The target is the energy transducer TonB from Flavobacterium.

Target sequence: MKNLFFLILLFSFQTVLSQDNESSVAAGEELIYNVTDIDVKAEFPGGMDKFYKYFMKNFVRPENRIPGKILLSFVIESDGSIKRVQVVKSDVDEAFENEAIRILKLSPKWIPAEKDGKKVRTLLFFPVNS

Starting nanobody, numbered sequentially along the chain: QVQLQESGGGLVQAGGSLRLSCAAAGRTISDYVMGWFRQAPGKEREFVGTMYWKRDSAYYADSVKGRFIISRDNAKNTVYLQMNSLKPEDTAVYYCAAIDPEGGALEQKYYWGQGTQVTVSS

A model of the two together, with the target as the first chain:
């Protein structure tokens, strides 16, 4: 009896994971768009000036920083969440890279891009000057 | 302006492999984020993968991850897409892209090749 309940809970957990996996399989049909192929661009709440202010306000700079650039990539999901944050190119140290990643991951949800009246995923690249 | 020319497309049976090339002229590929996109008939152009300089890695769409490998040869100013375990769903025109990251996050310029057709038969 107790083992059957435990198996049911594991099966329910597998069902939740299967729903996530089905979303991932459906996400194979949910395209990632480049920014030039969409109708309405994704946007930070209050506009992109607010995004740049958000980023600069939260960016903690070590005292011994080395000037340089970080190029980040990320996906704005159809629900406005940020996923797949990665460093594409960098000439700064890992502390600055990790700080940039942290701030981007903490971003409030964006207004997602639209194509043909539907919310879509979009790939963005974001250059940061340290 | 950078000029891109794809080659290496063709007809292949499911389970087969192809290697695409993207030769760049006018500018070095190191000035851009190099990537691959594809467009199936009646569908929108979709992301396939981009090349990172960090650790010579790449980022892939989930639909191709583990099957496709992006690489580069800086001496030849060329980017490659190795496509393995091909499926009929991979049938598309494949485009090389050079992405200029020097703008705001929403203002990036894309420079496209003319595309190369890949057809995967069942």
């Amino acid at each position: 009896m107790k083992n059957l309940f435990f198996l049911i809970l594991l099966f329910s957990f597998q069902t939740v994971l299967s729903q996530d996996n089905e979303s991932s399989v459906a996400a194979g049909e949910e395209l990632i768009y480049n920014v030039t192929d969409i109708d309405v661009k994704a946007e930070f709440p209050g506009g992109m000036d607010k995004f740049y202010k958000y980023f600069m306000k939260n960016f903690v700079r070590p005292e011994n920083r080395i000037p340089g650039k970080i190029l980040l990539s990320f996906v704005i999901e159809s629900d406005g969440s940020i996923k797949r944050v990665q460093v594409v190119k960098s000439d700064v140290d890992e502390a600055f890279e990790n700080e940039a990643i942290r701030i981007l991951k903490l971003s409030p949800k964006w207004i997602p891009a639209e194509k043909d009246g539907k919310k879509v995923r979009t790939l963005l690249f974001f250059p940061v000057n340290s | 302006q950078v000029q891109l020319q794809e080659s290496g497309g063709g007809l292949v049976q499911a389970g087969g492999s192809l290697r695409l090339s993207c030769a760049a002229a006018g500018r070095t590929i190191s000035d851009y984020v190099m990537g691959w996109f594809r467009q199936a008939p009646g569908k929108e152009r979709e992301f396939v993968g981009t090349m990172y300089w960090k650790r010579d890695s790449a980022y892939y769409a989930d639909s191709v991850k583990g099957r496709f490998i992006i690489s580069r040869d800086n001496a030849k100013n060329t980017v490659y897409l190795q496509m393995n375990s091909l499926k009929p769903e991979d049938t598309a025109v494949y485009y090389c892209a050079a992405i200029d990251p020097e703008g705001g996050a929403l203002e990036q310029k894309y420079y496209w090749g003319q595309g190369t057709q890949v057809t995967v038969s069942s």

All structures and effects on binding are computed predictions, not measurements.

## Variant 1: G104I

With G104I, the binder is predicted to bind the target far less avidly. Gly104, in the binder's CDR3 loop, only grazes target Tyr52, and isoleucine finds no stable partner. Nearby contacts rearrange, and binder Leu106 loses its packing and backbone hydrogen bond with target Lys41. The loop may need glycine's small size or flexibility here. The starting design is kept.

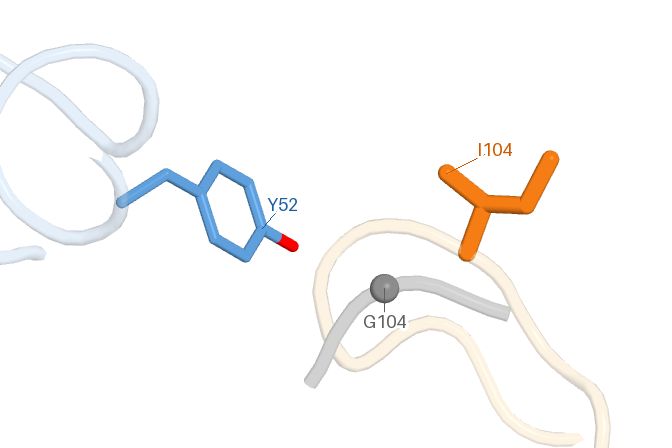
G104I beside target Tyr52, with the old side chain in gray, the new one in orange and the target in blue. The close-ups each come from a single predicted structure, whose polar contacts are dashed; only those that persist from model to model count as bonds in the text.

## Variant 2: Q108E

Q108E makes predicted binding stronger. In CDR3, Gln108 rests against target Phe125 and hydrogen-bonds to its backbone. Glutamate keeps both interactions and also reaches target Val35. Its similar shape and charged carboxylate may make it a better acceptor for that hydrogen bond. Q108E is carried forward.

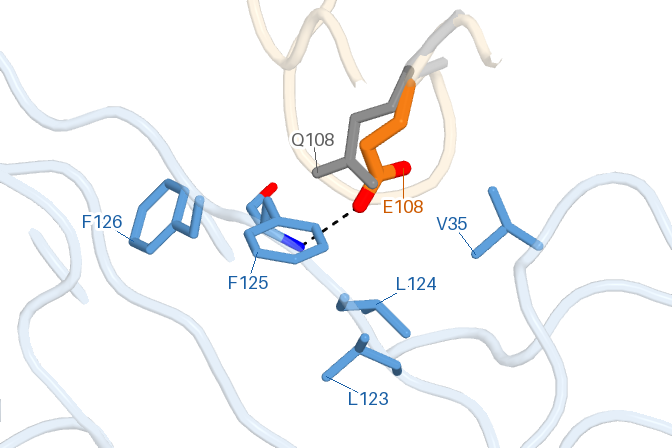
Q108E with target Val35 and Leu123 through Phe126.

## Variant 3: Y110T

The Y110T substitution greatly reduces predicted affinity for the target. Tyr110 in CDR3 lies against Asn34 and Thr36 in a target loop. The variant cannot be placed reliably on the target, so its contacts are unknown, but threonine is plausibly too short to replace the aromatic ring's surface.

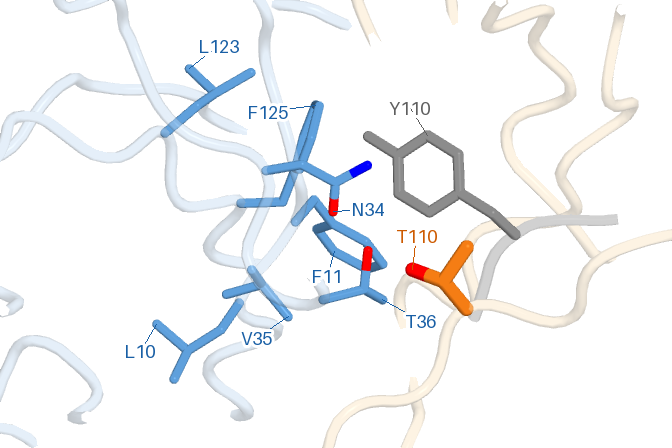
Y110T with target Asn34, Val35, Thr36 and Phe125.

## Variant 4: E108I

For E108I, the prediction is much worse binding. Glu108 combines packing against target Val35 and Phe125 with a hydrogen bond to the latter's backbone, which an isoleucine side chain cannot form. That may account for the loss, although no dependable model of the complex emerges.

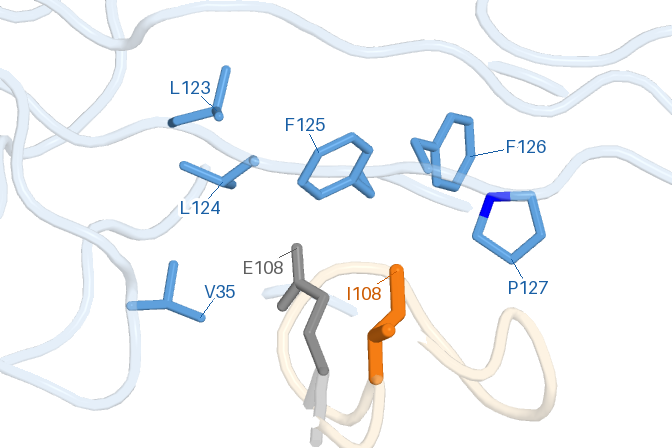
E108I with target Val35 and Leu123 through Pro127.

## Variant 5: P101I/Y110Q

Computationally, the binder carrying P101I/Y110Q binds very unfavorably compared with the best design so far. In CDR3, Ile101 keeps proline's contact with target Leu71 and adds Pro127. Gln110 trades tyrosine's packing for a hydrogen bond to target Asn34, while binder Leu106 disengages from target Lys41 and Ala42. Given Y110T, the missing ring is a suspect, but neither mutation is isolated.

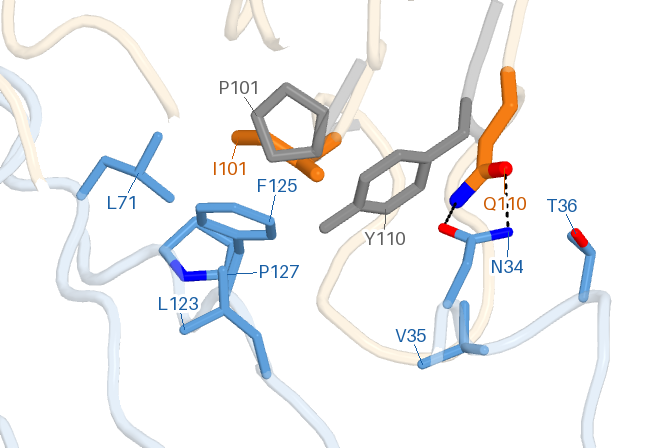
P101I/Y110Q with target Asn34, Thr36, Leu71 and Pro127.

## Variant 6: A105Y/Y110L

With A105Y/Y110L, the binder is expected to bind far less avidly. Ala105 in CDR3 touches target Phe126 before the change, and afterward the binder's placement is uncertain. Tyrosine could be too bulky at 105, or leucine a poor replacement for the ring against target Asn34 and Thr36. These possibilities cannot be separated.

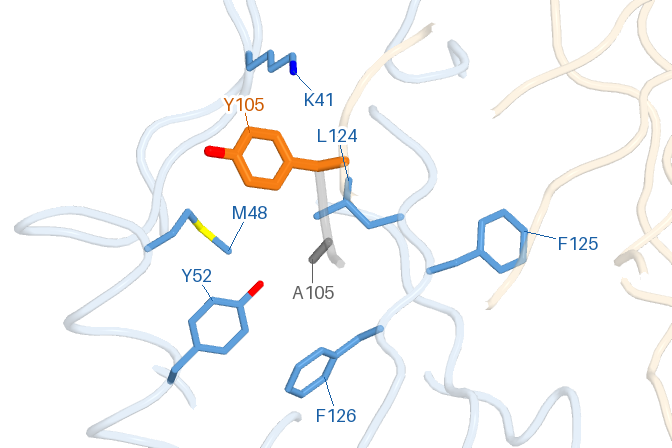
A105Y, overlaid on the earlier design's pose, with target Met48, Tyr52, Leu124 and Phe126.

## Variant 7: Y52N/A105L

Y52N/A105L makes computed binding stronger. In CDR2, Asn52 retains tyrosine's contact with target Val88 but gives up Gln86 and a hydrogen bond to Ser73. Where Ala105 reaches only target Phe126, leucine also meets Met48, Phe51, Phe74 and Leu124. Filling this hydrophobic pocket is a plausible benefit, though the pair alone cannot establish it. Both mutations are carried forward.

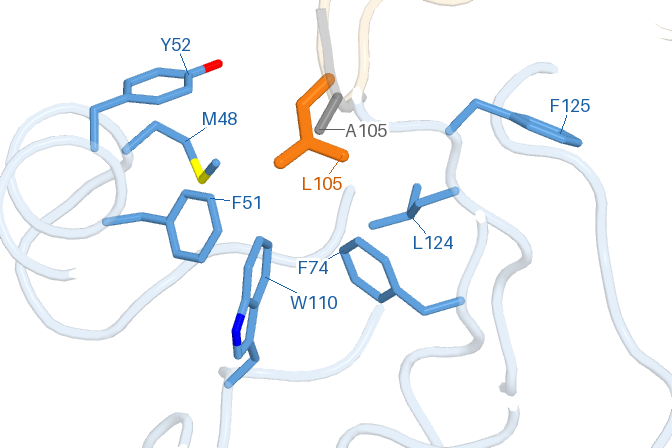
A105L with target Met48, Phe51, Phe74 and Leu124.

## Variant 8: N52Y

The N52Y substitution is roughly neutral with respect to predicted affinity. Asparagine contacts only target Val88, whereas the restored tyrosine also hydrogen-bonds to Ser73 and touches Gln86 and Phe125. Elsewhere, binder Tyr110 loses target Thr36. Because the reversion changes little, A105L probably accounts for the preceding gain. Asn52 stays.

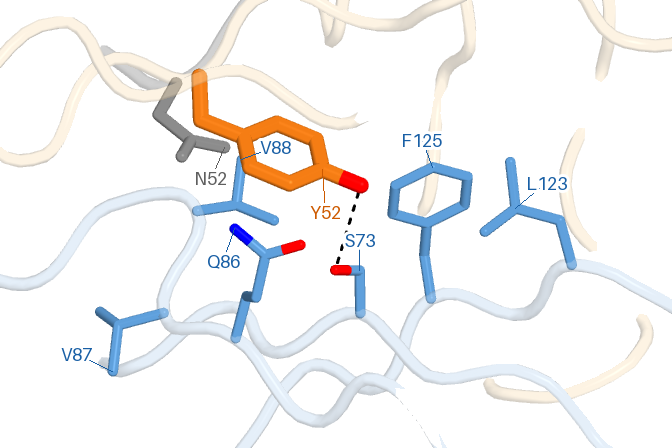
N52Y with target Ser73, Gln86, Val88 and Phe125.

## Variant 9: Y110S

For Y110S, the computed outcome is much worse binding. No reliable bound arrangement is found. Serine, like threonine, offers a hydroxyl without the ring that covers target Asn34 and Thr36, suggesting that tyrosine's reach and broad surface are what matter.

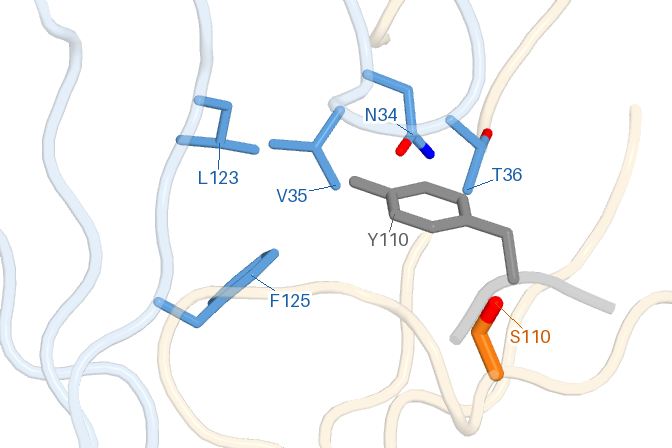
Y110S with target Asn34, Val35 and Thr36.

## Variant 10: N52Y/P101V

Computationally, the binder carrying N52Y/P101V binds comparably to the best design so far. Tyr52 again adds target Ser73 and Gln86 to the Val88 contact, and Val101 adds target Phe125 to proline's Leu71 contact. Binder Tyr110 loses target Thr36. The extra contacts bring no clear advantage, and neither mutation is kept.

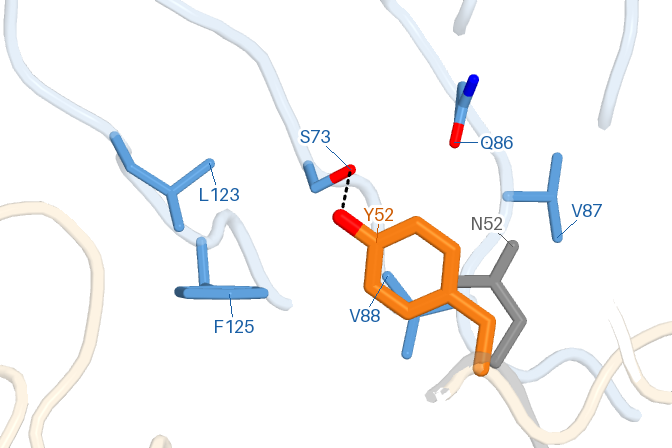
N52Y with target Ser73 and Gln86 through Val88.

## Variant 11: E108Q

With E108Q, the binder is predicted to bind less avidly. Glutamine preserves the packing and hydrogen bond with target Phe125 but loses Val35, and binder Leu106 loses target Ala42. This mirrors Q108E and supports a preference for glutamate even with Leu105 present.

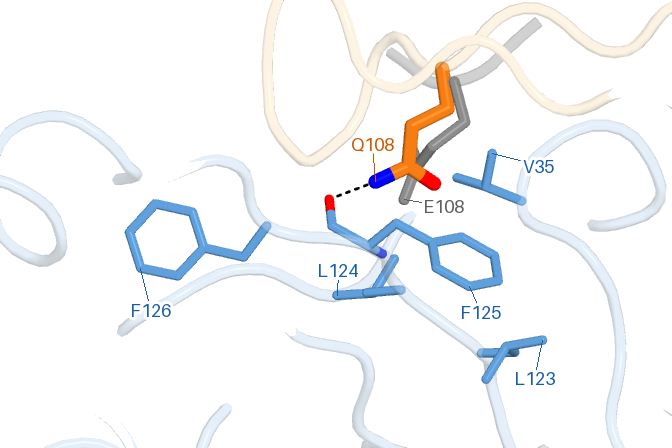
E108Q with target Val35, Leu124 and Phe125.

## Variant 12: L105A/E108Q

L105A/E108Q makes modelled binding weaker. Alanine withdraws from the hydrophobic pocket, retaining only target Phe126, and binder Glu107 loses a salt bridge to target Lys41. Gln108 keeps glutamate's contacts, this time including target Val35, and adds Leu124. Since E108Q is unfavorable by itself, the share due to L105A is unclear.

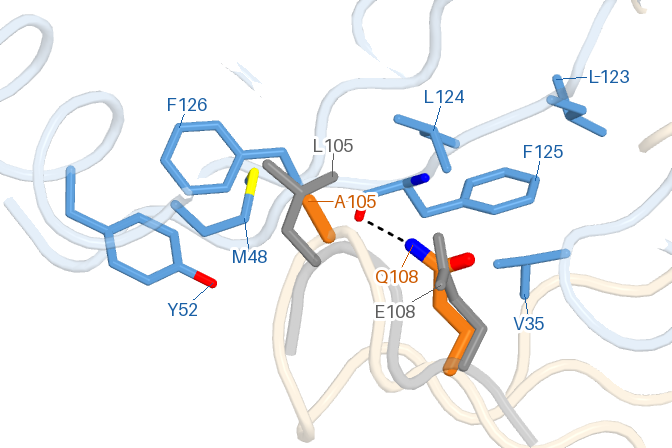
L105A/E108Q with target Val35, Met48 and Leu124 through Phe126.

## Variant 13: E108M

The E108M substitution sharply reduces predicted affinity. Methionine still lies against target Phe125 but loses the hydrogen bond to its backbone and the contact with Val35. Elsewhere, binder Leu106 loses target Ala42, while binder Asn52 gains a hydrogen bond to the backbone of target Val87. The larger penalty than with glutamine suggests that position 108 needs a polar tip.

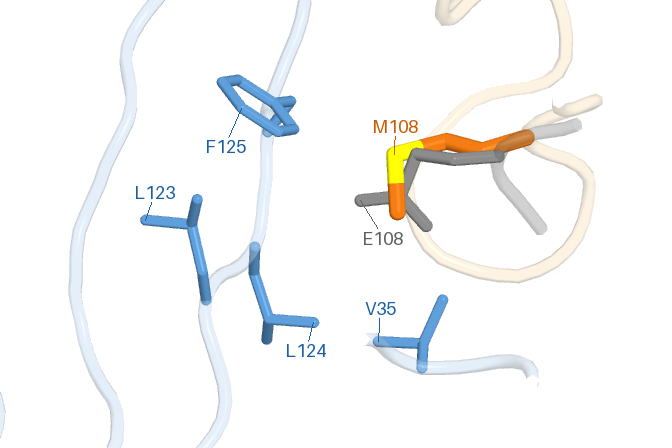
E108M with target Val35 and Leu123 through Phe125.

## Variant 14: K54H/P101T

For K54H/P101T, the prediction is better binding. In CDR2, His54 keeps the backbone pairing with target Val88, replaces lysine's salt bridge to Glu97 with a hydrogen bond, and packs against Val87 and Ser90. Thr101 retains target Leu71 and adds Phe125. Binder Asn52 gains a hydrogen bond to target Gln86, while binder Tyr110 loses target Thr36. A closer fit along the target's strands may explain the gain, but neither mutation can be credited alone. Both are carried forward.

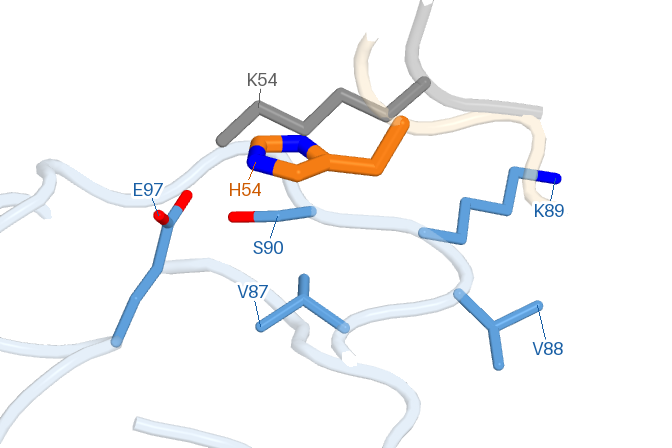
K54H with target Val87 through Ser90 and Glu97.

## Variant 15: R55E/E108V

Computationally, the binder carrying R55E/E108V binds very unfavorably compared with the best design so far. Its position on the target is unresolved. Arg55 in CDR2 only brushes target Glu94 and Glu97, but a glutamate there could be repelled by them. Valine at 108 cannot supply the side-chain hydrogen bond to target Phe125. Either change could contribute, and neither is kept.

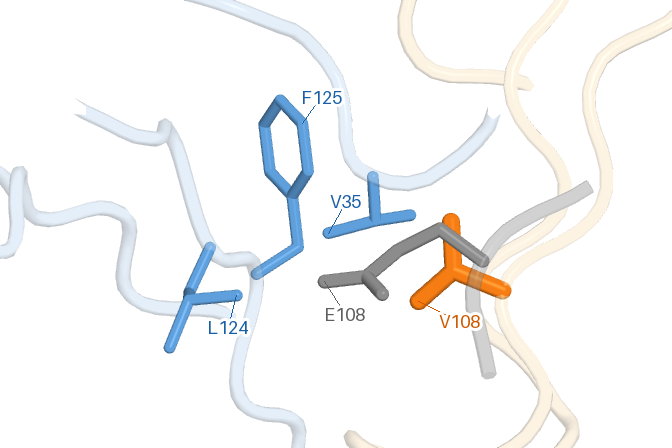
E108V with target Val35, Leu124 and Phe125.

## Final design and target preferences

The best design overall is variant 14, which carries Y52N/K54H/P101T/A105L/Q108E and is predicted to bind far better than the starting nanobody.

Final sequence: QVQLQESGGGLVQAGGSLRLSCAAAGRTISDYVMGWFRQAPGKEREFVGTMNWHRDSAYYADSVKGRFIISRDNAKNTVYLQMNSLKPEDTAVYYCAAIDTEGGLLEEKYYWGQGTQVTVSS

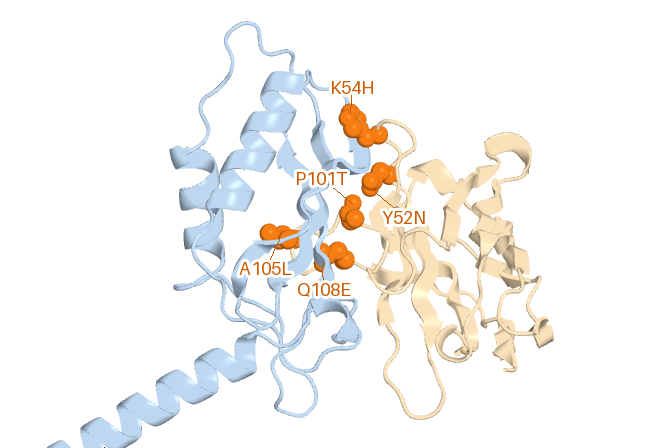
The final complex, with the target in pale blue, the binder in pale orange and side chains that differ from the start as orange spheres.

The predictions favor a CDR3 that combines hydrophobic packing with specific hydrogen bonds. Leucine at 105 suits the target pocket lined by Met48, Phe51, Phe74, Leu124 and Phe126. Glutamate at 108 is preferred to glutamine against the backbone of target Phe125. Tyrosine at 110 covers target Asn34, while its contact with Thr36 appears dispensable. Binder Leu106 and Glu107 both engage target Lys41.

In CDR2, the backbones of Trp53 and His54 pair with target Val88. Histidine at 54 is favored together with threonine at 101, and position 52 accepts asparagine or tyrosine. The modelled interface also includes framework contacts untested by mutation: binder Phe47 meets target Ile32, and binder Glu44, Arg45 and Asp62 form salt bridges with target Lys115, Asp37 and Arg84, respectively.

The predictions argue against isoleucine in place of Gly104, nonpolar side chains at 108, and small or other nonaromatic replacements for Tyr110. Tyrosine at 105 and glutamate at 55 also warrant caution, although each appears only alongside another suspect mutation.